A glutamine projects from a helix of the target, dynein light chain from Heterotrichida, in the middle of the site considered here. The same helix presents a glutamate on one side of it and an isoleucine on the other, and a nearby strand adds a stretch of leucines and valines. The binder is a 122-residue nanobody. All structures, and every gain, loss or neutral effect, are computational estimates rather than measurements.

Target sequence: MSGVKLLVVDMEEQVQQYAIQSVTNAFESNRSERDIAANIKRDFDQKYDKVWNVVVGRDFGSHVVYQTKQYIFLSYNENTYILIWKSN

Starting nanobody: QVQLVESGGGSVQPGGSLRLSCVVSGYTVSSLSHGWFRQVPGKGLEWVSGITYGGGRKYYADSVKGRFTISQDNAKNTVYLQMNSLKPEDTAMYYCAAFRIGITPPSSRIYWGKGTQVTVSS

Modelled complex:
């Protein structure tokens, strides 16, 4: 089934479950990391409004300011990482 | 070993009802959150419903709100999805998933069942 793992979560459970759907679908469409990030961002911006940010990559550091309960860090197949957060 | 086994799928006419079961083992059903997802071949995964650990809060996708009810029975270690007023668009493979919300231990994991087929056709 899905290769998604939740790594760091500050997010309501309904939104977490939506993230699982969105990440899974983006990776199954055989898109580049840029296209994967764009699709996930589009999903979140449409579903939850306001500006969401998405980073997809194999190895990166991050330091971001985010709205409480609007941050999730995931992996796909243990080798690709996805950071999703909402800026003010 | 954590295991989830779905059952209760089948064929039904539009307007009919089905009850899906997800029997879990290797943990107490109330200790994790659960969700139902569905997938049509050639289409993406769709989140359908969720229930938080302890059976507290229940959530539904807009497409099923008012027609589907998620619940759990702690004595039977089982999560249910009652599906009423079924439509052809509900035809899909239905998967049960369990979520461990782990912030400090980064080993949060999603456990999946094998799925049960629901077919709604006239």
């Amino acid at each position: 089934m899905s290769g998604v793992k939740l790594l760091v979560v500050d997010m309501e459970e309904q939104v977490q479950q939506y993230a699982i759907q969105s990440v899974t679908n983006a990776f199954e469409s055989n898109r580049s990391e840029r296209d994967i990030a764009a699709n996930i961002k589009r999903d979140f911006d449409q579903k939850y409004d306001k500006v969401w940010n998405v980073v997809v990559g194999r190895d990166f550091g991050s330091h971001v300011v985010y709205q409480t309960k609007q941050y999730i860090f995931l992996s796909y197949n243990e080798n690709t990482y996805i950071l999703i957060w909402k800026s003010n | 070993q954590v295991q989830l086994v779905e059952s209760g799928g089948g064929s039904v006419q539009p307007g009919g009802s089905l009850r899906l079961s997800c029997v879990v083992s290797g943990y107490t059903v109330s200790s994790l959150s659960h969700g139902w997802f569905r997938q049509v071949p050639g289409k993406g995964l769709e989140w359908v419903s969720g229930i938080t650990y302890g059976g507290g809060r229940k959530y539904y996708a807009d497409s099923v709100k008012g027609r589907f009810t998620i619940s759990q029975d702690n004595a039977k270690n089982t999560v249910y999805l009652q599906m009423n007023s079924l439509k052809p668009e509900d035809t899909a493979m239905y998967y049960c998933a369990a979520f461990r919300i782990g912030i400090t231990p980064p080993s949060s994991r999603i456990y999946w069942g094998k799925g049960t087929q629901v077919t709604v056709s006239s």

Numbering is sequential along each chain and follows no antibody scheme. Target residues are labelled as such, and all others belong to the binder. In the starting model, framework residue W47 lies across target Q14, Q17 and Q21 and hydrogen-bonds to the central glutamine, target Q17. Framework residues F37 and W112 join F99 and I110 of CDR3 around target I20. In CDR1, S33 hydrogen-bonds to target E13, and in CDR2, Y59 rests against target Q14. Each round modifies the reference, meaning the best design so far, and is judged against it.

Round 1 combines Y to R at position 53 with I to L at position 101: a better binder, by prediction. In CDR2, R53 only grazes target E13, as the tyrosine does, although its positive charge may suit that acidic neighbour. In CDR3, L101 extends a faint contact with target Q16 to target L6 and E13, while I110 loses target V4. These light contacts do not clearly explain the gain. Both substitutions enter the reference.

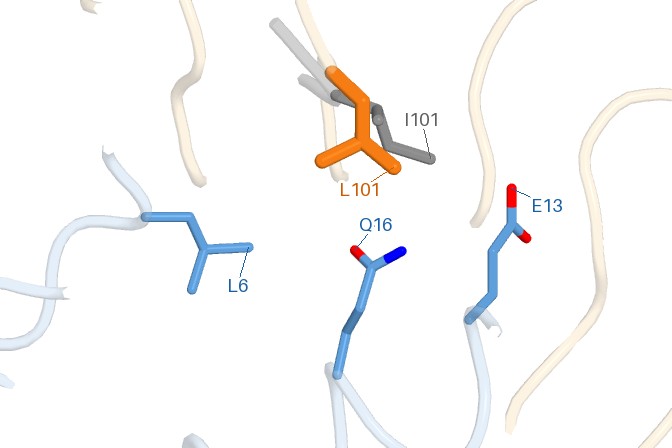
I to L at position 101 beside target L6, E13 and Q16, with the old side chain gray, the new one orange and target residues blue. These views use one predicted model apiece and draw its polar contacts as dashes; the discussion ignores those that don't recur across predictions.

Compared with the reference, the round 2 binder, carrying S to H at position 33 and P to I at position 106, shows a loss of predicted affinity. Histidine lies against target E13 but lacks the hydrogen bond made by serine. Position 106 has no stable contact in either form, so the missing bond is a plausible cause, though altered CDR3 geometry is also possible. Neither substitution is kept.

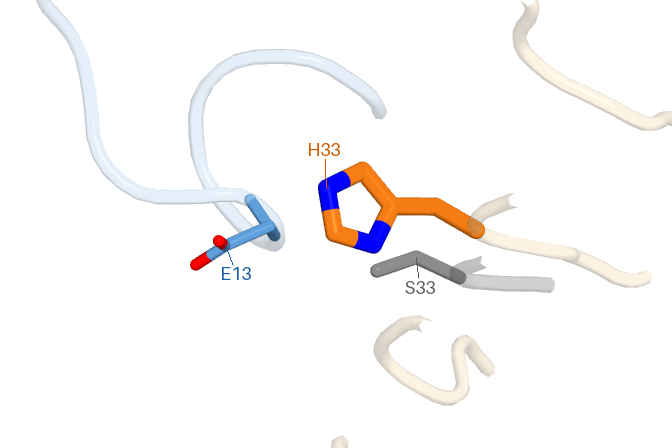
S to H at position 33, with target E13.

Introducing F to N at position 99 and I to T at position 110 in round 3 gives a steep decline in predicted binding. In the reference, F99 covers target Q17 and I20, and I110 spans target L6 and I20. The variant cannot be placed reliably, so its contacts are unknown. Smaller, polar side chains presumably cover this largely hydrophobic patch poorly. The reference stands.

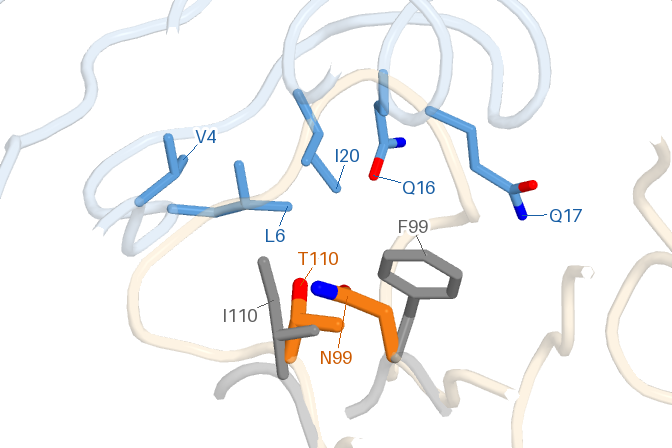
I to T at position 110 and F to N at position 99, overlaid on the earlier pose, with target V4, L6, Q16, Q17 and I20.

In round 4, with G to S at position 35 and T to K at position 52, computed affinity is severely compromised. Whereas glycine scarcely reaches target Q17, S35 hydrogen-bonds to it, but W47 loses its own bond to that glutamine. K52 contacts target E13 as threonine does, without forming a salt bridge. The new hydrogen bond may simply displace a more useful one, and the pair is discarded.

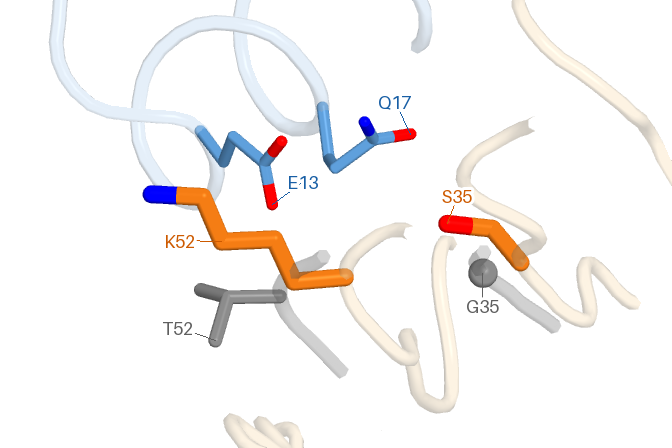
T to K at position 52 and G to S at position 35, with target E13 and Q17.

The expectation for round 5 is that S to H at position 33 with Y to L at position 59 greatly weakens binding. No dependable model of the complex emerges. The original residues hydrogen-bond to target E13 and cover target Q14, respectively, so the pair may loosen this end of the helix. H33 has now accompanied two losses, though never alone. The reference is unchanged.

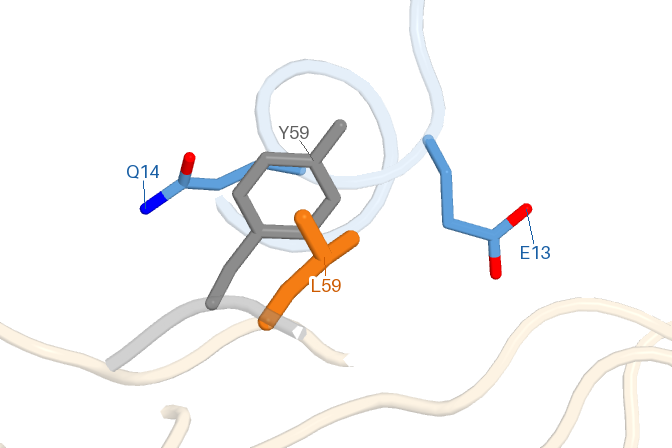
Y to L at position 59, with target E13 and Q14.

For F to L at position 99 and S to L at position 108, in round 6, predicted binding is about steady. L99 preserves the packing against target Q17 and I20, suggesting that an aromatic ring is dispensable here. L108 turns a marginal contact with target L6 into packing and a hydrogen bond between backbones. Possibly offsetting this, R109 approaches the likewise positive target K5, and P105 leaves target L7. Neither substitution is carried forward.

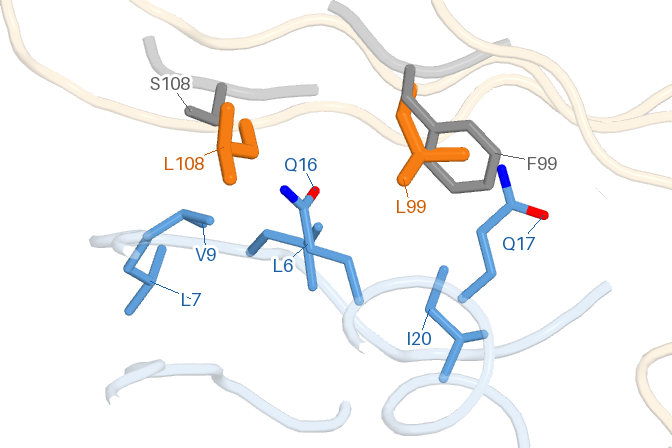
F to L at position 99 and S to L at position 108, with target L6, L7, V9, Q16, Q17 and I20.

Round 7 pairs P to G at position 106 with S to E at position 107: a better binder in the calculation. Glycine brushes target L7, where proline has no lasting contact, and position 107 stays free of the target. Elsewhere, L101 gains target V9 and P105 loses target L7. Replacing a rigid proline may let CDR3 settle differently along the strand, although the glutamate could also contribute. Both are retained.

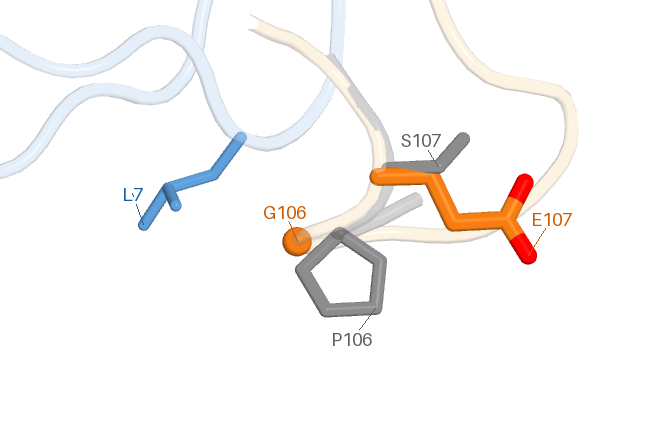
P to G at position 106 and S to E at position 107, with target L7.

Relative to the reference, the round 8 binder, with G to F at position 35 and S to G at position 108, shows a large loss of modelled affinity. Its placement on the target is uncertain. G35 sits close to target Q17, where a phenyl ring may not fit, and glycine at position 108 removes a side chain from beside target L6. Both are dropped.

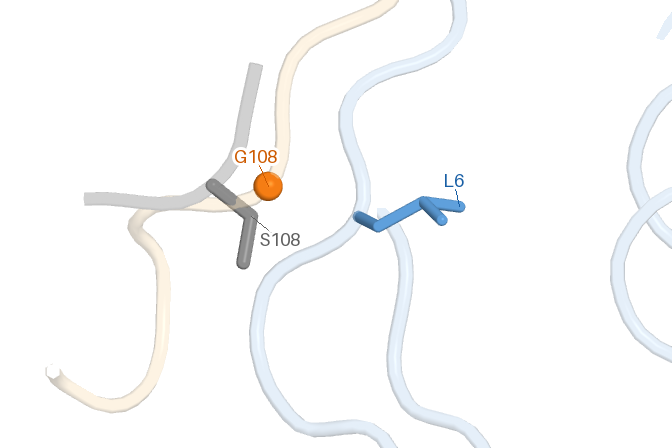
S to G at position 108, with target L6.

Making G to V at position 106 and I to L at position 110 in round 9 brings a decline in predicted binding. L110 keeps target L6 and I20 and adds target V4, but V106 gives up the light touch on target L7, and S108 no longer packs against target L6. A branched valine may constrain the loop unfavourably, though the two effects cannot be separated. The reference stays.

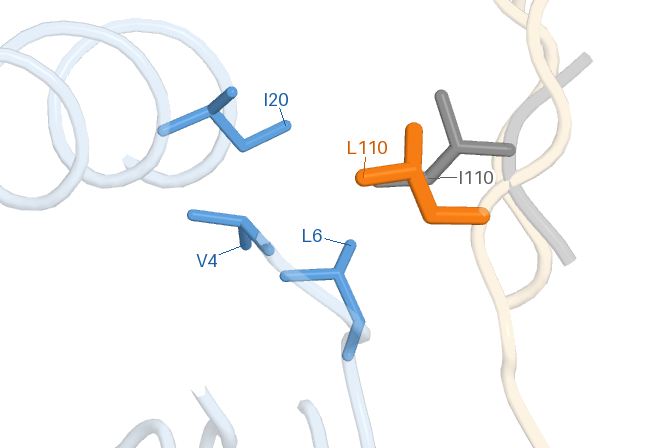
I to L at position 110, with target V4, L6 and I20.

In round 10, with T to S at position 52 and G to S at position 106, computed affinity is improved. Both positions actually make less contact: S52 only skims target E13, and S106 has no persistent partner. The gains lie among their neighbours, as R53 forms a backbone hydrogen bond with target E13, L101 meets target L6 and P105 returns to target L7. These adjustments appear to outweigh the loss of S108 packing against target L6. Both serines join the reference.

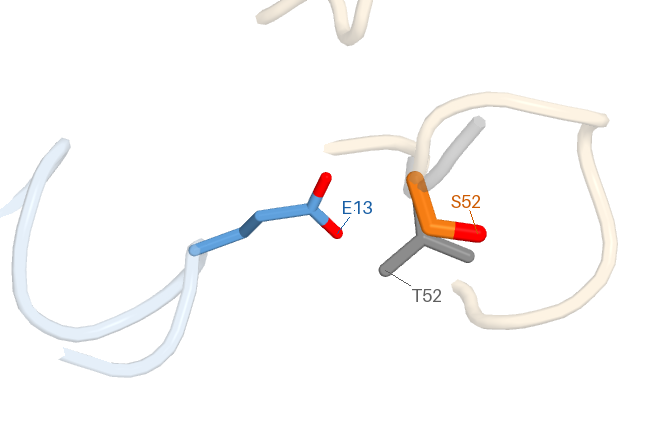
T to S at position 52, with target E13.

The prediction for round 11 is that F to Y at position 99 with P to W at position 105 sharply weakens binding. Y99 adds a hydrogen bond to target Q17, but that glutamine loses its backbone bond with H34 and its packing with F37. W105 only grazes target L7 and V8, whereas proline sits against target L7, and the R53 backbone bond to target E13 disappears. As in round 4, a new polar partner for target Q17 may disturb existing ones. The variant is set aside.

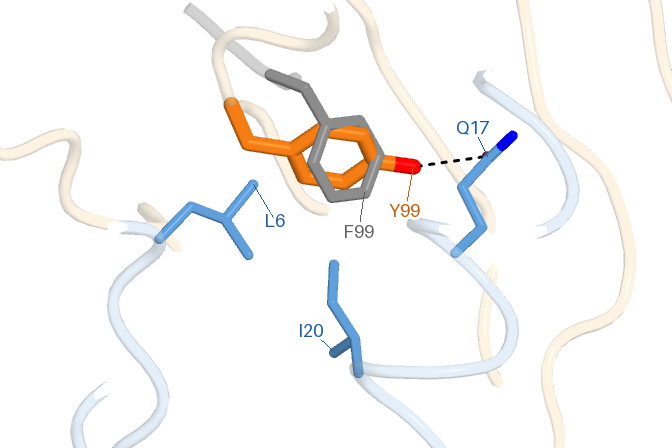
F to Y at position 99, with target L6, Q17 and I20.

For Y to W at position 59 and F to L at position 99, in round 12, predicted binding is higher. The broader indole covers target E13 as well as target Q14, and L99 reaches target L6 and Q16 while holding target Q17 and I20. R53 now forms a salt bridge with target E13. The neutral result with L99 in round 6 hints that tryptophan matters, but the background and partner substitution differ. Both are adopted.

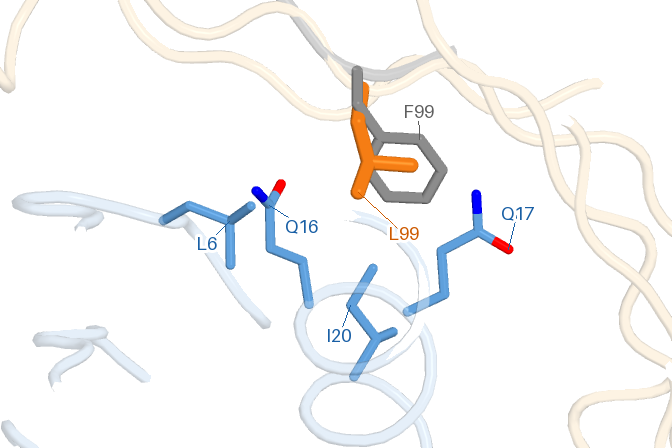
F to L at position 99, with target L6, Q16, Q17 and I20.

Round 13 combines H to F at position 34 with G to E at position 50: a much worse binder, as modelled. The backbone bond from position 34 to target Q17 survives the side-chain exchange. In CDR2, E50 packs against target Q14 and Q17 and hydrogen-bonds to the backbone of the former, but brings a negative charge close to target E13. W47 loses target Q14 and W59 loses target E13, so repulsion and crowding are both plausible. Neither substitution is kept.

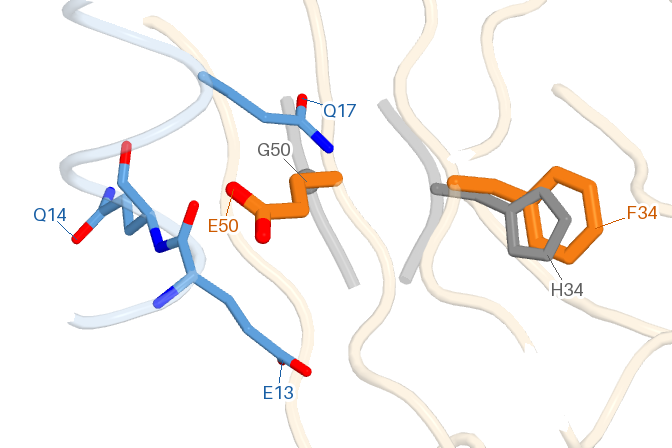
G to E at position 50 and H to F at position 34, with target E13, Q14 and Q17.

Against the reference, the round 14 binder, bearing L to R at position 99 and S to K at position 108, shows a large drop in expected affinity. R99 forms a salt bridge with target E13 but abandons target Q16 and I20, while target Q17 loses its H34 bond and F37 packing. K108 lies along target L6 and L7 and bonds to the latter's backbone. The added polar contacts apparently cannot compensate for a disrupted centre, and the reference holds.

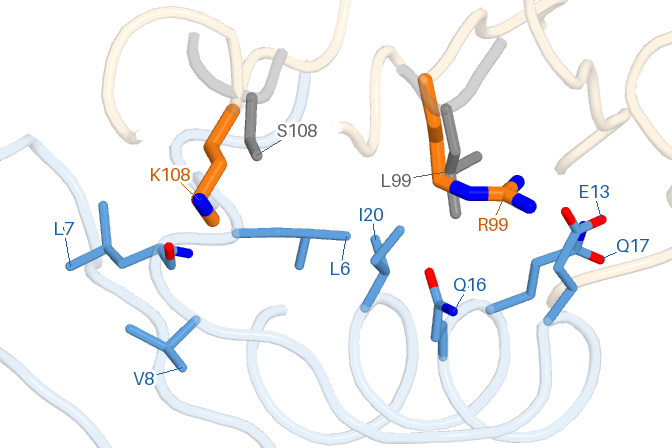
L to R at position 99 and S to K at position 108, with target L6, L7, E13, Q17 and I20.

Introducing L to R at position 99 with S to Q at position 108, in round 15, also produces a steep fall in predicted binding. Glutamine makes the same strand contacts as lysine, and R99 again trades target I20 for the salt bridge as the H34 bond to target Q17 is lost. Because the loss recurs with an uncharged partner, arginine is the likelier cause. The pair is rejected.

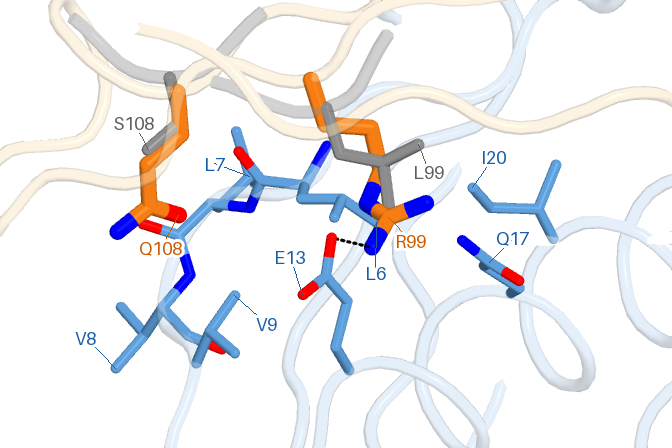
L to R at position 99 and S to Q at position 108, with target L6, L7, E13, Q17 and I20.

In round 16, with L to V at position 101 and I to V at position 110, computed affinity is essentially unaltered. V101 still contacts target L6 and V9. V110 retains target I20 but releases target V4 and L6, perhaps balanced by a new hydrogen bond from S108 to the backbone of target L6. Smaller aliphatic side chains thus seem tolerated, but the reference is not replaced.

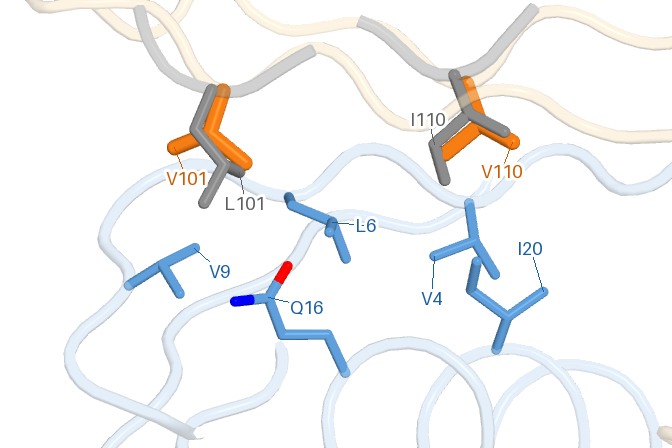
I to V at position 110 and L to V at position 101, with target V4, L6, V9, Q16 and I20.

The expectation for round 17 is that G to W at position 35 with W to I at position 59 greatly weakens binding. W35 spreads over target E13, Q16, Q17 and I20, but the nanobody shifts, losing the H34 bond to target Q17 and the W47 packing against target Q14. I59 hardly reaches target Q14. Bulk at position 35 probably gains its contacts by displacing the surrounding interface. Neither substitution is retained.

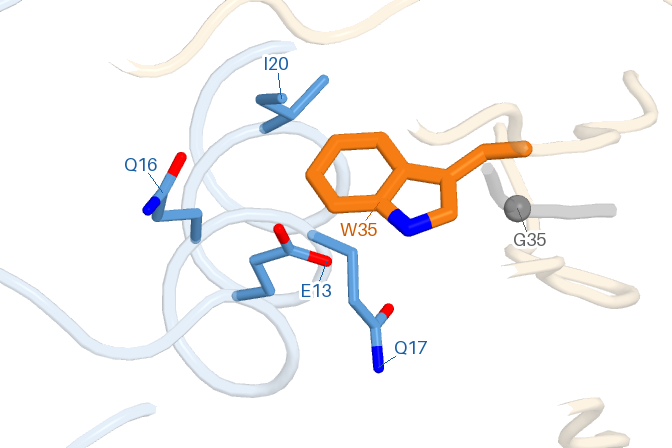
G to W at position 35, with target E13, Q16, Q17 and I20.

The best design overall is the one from round 12, which has a confidently modelled interface and is predicted to bind far better than the start. It differs from the starting nanobody by S52, R53, W59, L99, L101, S106 and E107.

Final sequence: QVQLVESGGGSVQPGGSLRLSCVVSGYTVSSLSHGWFRQVPGKGLEWVSGISRGGGRKWYADSVKGRFTISQDNAKNTVYLQMNSLKPEDTAMYYCAALRLGITPSESRIYWGKGTQVTVSS

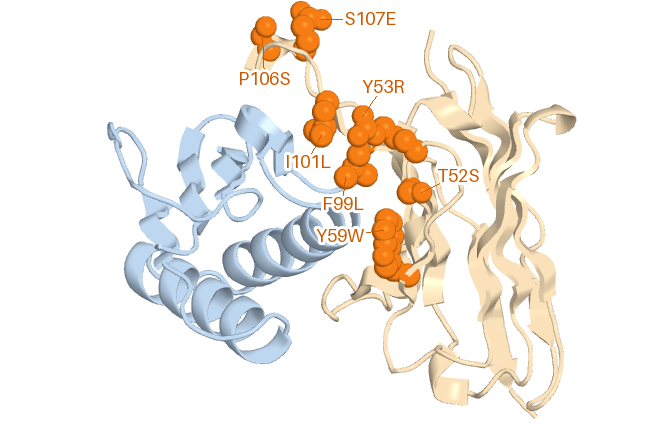
The whole final complex, with the target pale blue, the binder pale orange and side chains that differ from the start as orange spheres.

The predictions favour a binder that covers target L6 and I20 with hydrophobic side chains while preserving the arrangement around target Q17. Framework residues F37, L45, W47, Y95 and W112, never varied here, hold the helix and the target's N terminus, and the backbone at position 34 bonds to target Q17. In CDR3, the preference is for leucine or phenylalanine at position 99 and aliphatic residues at 101 and 110, with proline at 105 against target L7 and a small residue at 106. Near target E13 and Q14, the favoured combination is serine at 33 and 52, arginine at 53 and a large aromatic at 59.

The predictions disfavour any of the tested replacements for glycine at 35, an acidic residue at 50, an aliphatic one at 59, and polar or charged groups at 99, even where these create new hydrogen bonds or salt bridges. Because substitutions come in pairs throughout, each preference remains an inference. Taken together, they favour extending contact at the edges of the site while leaving target Q17 with its existing partners.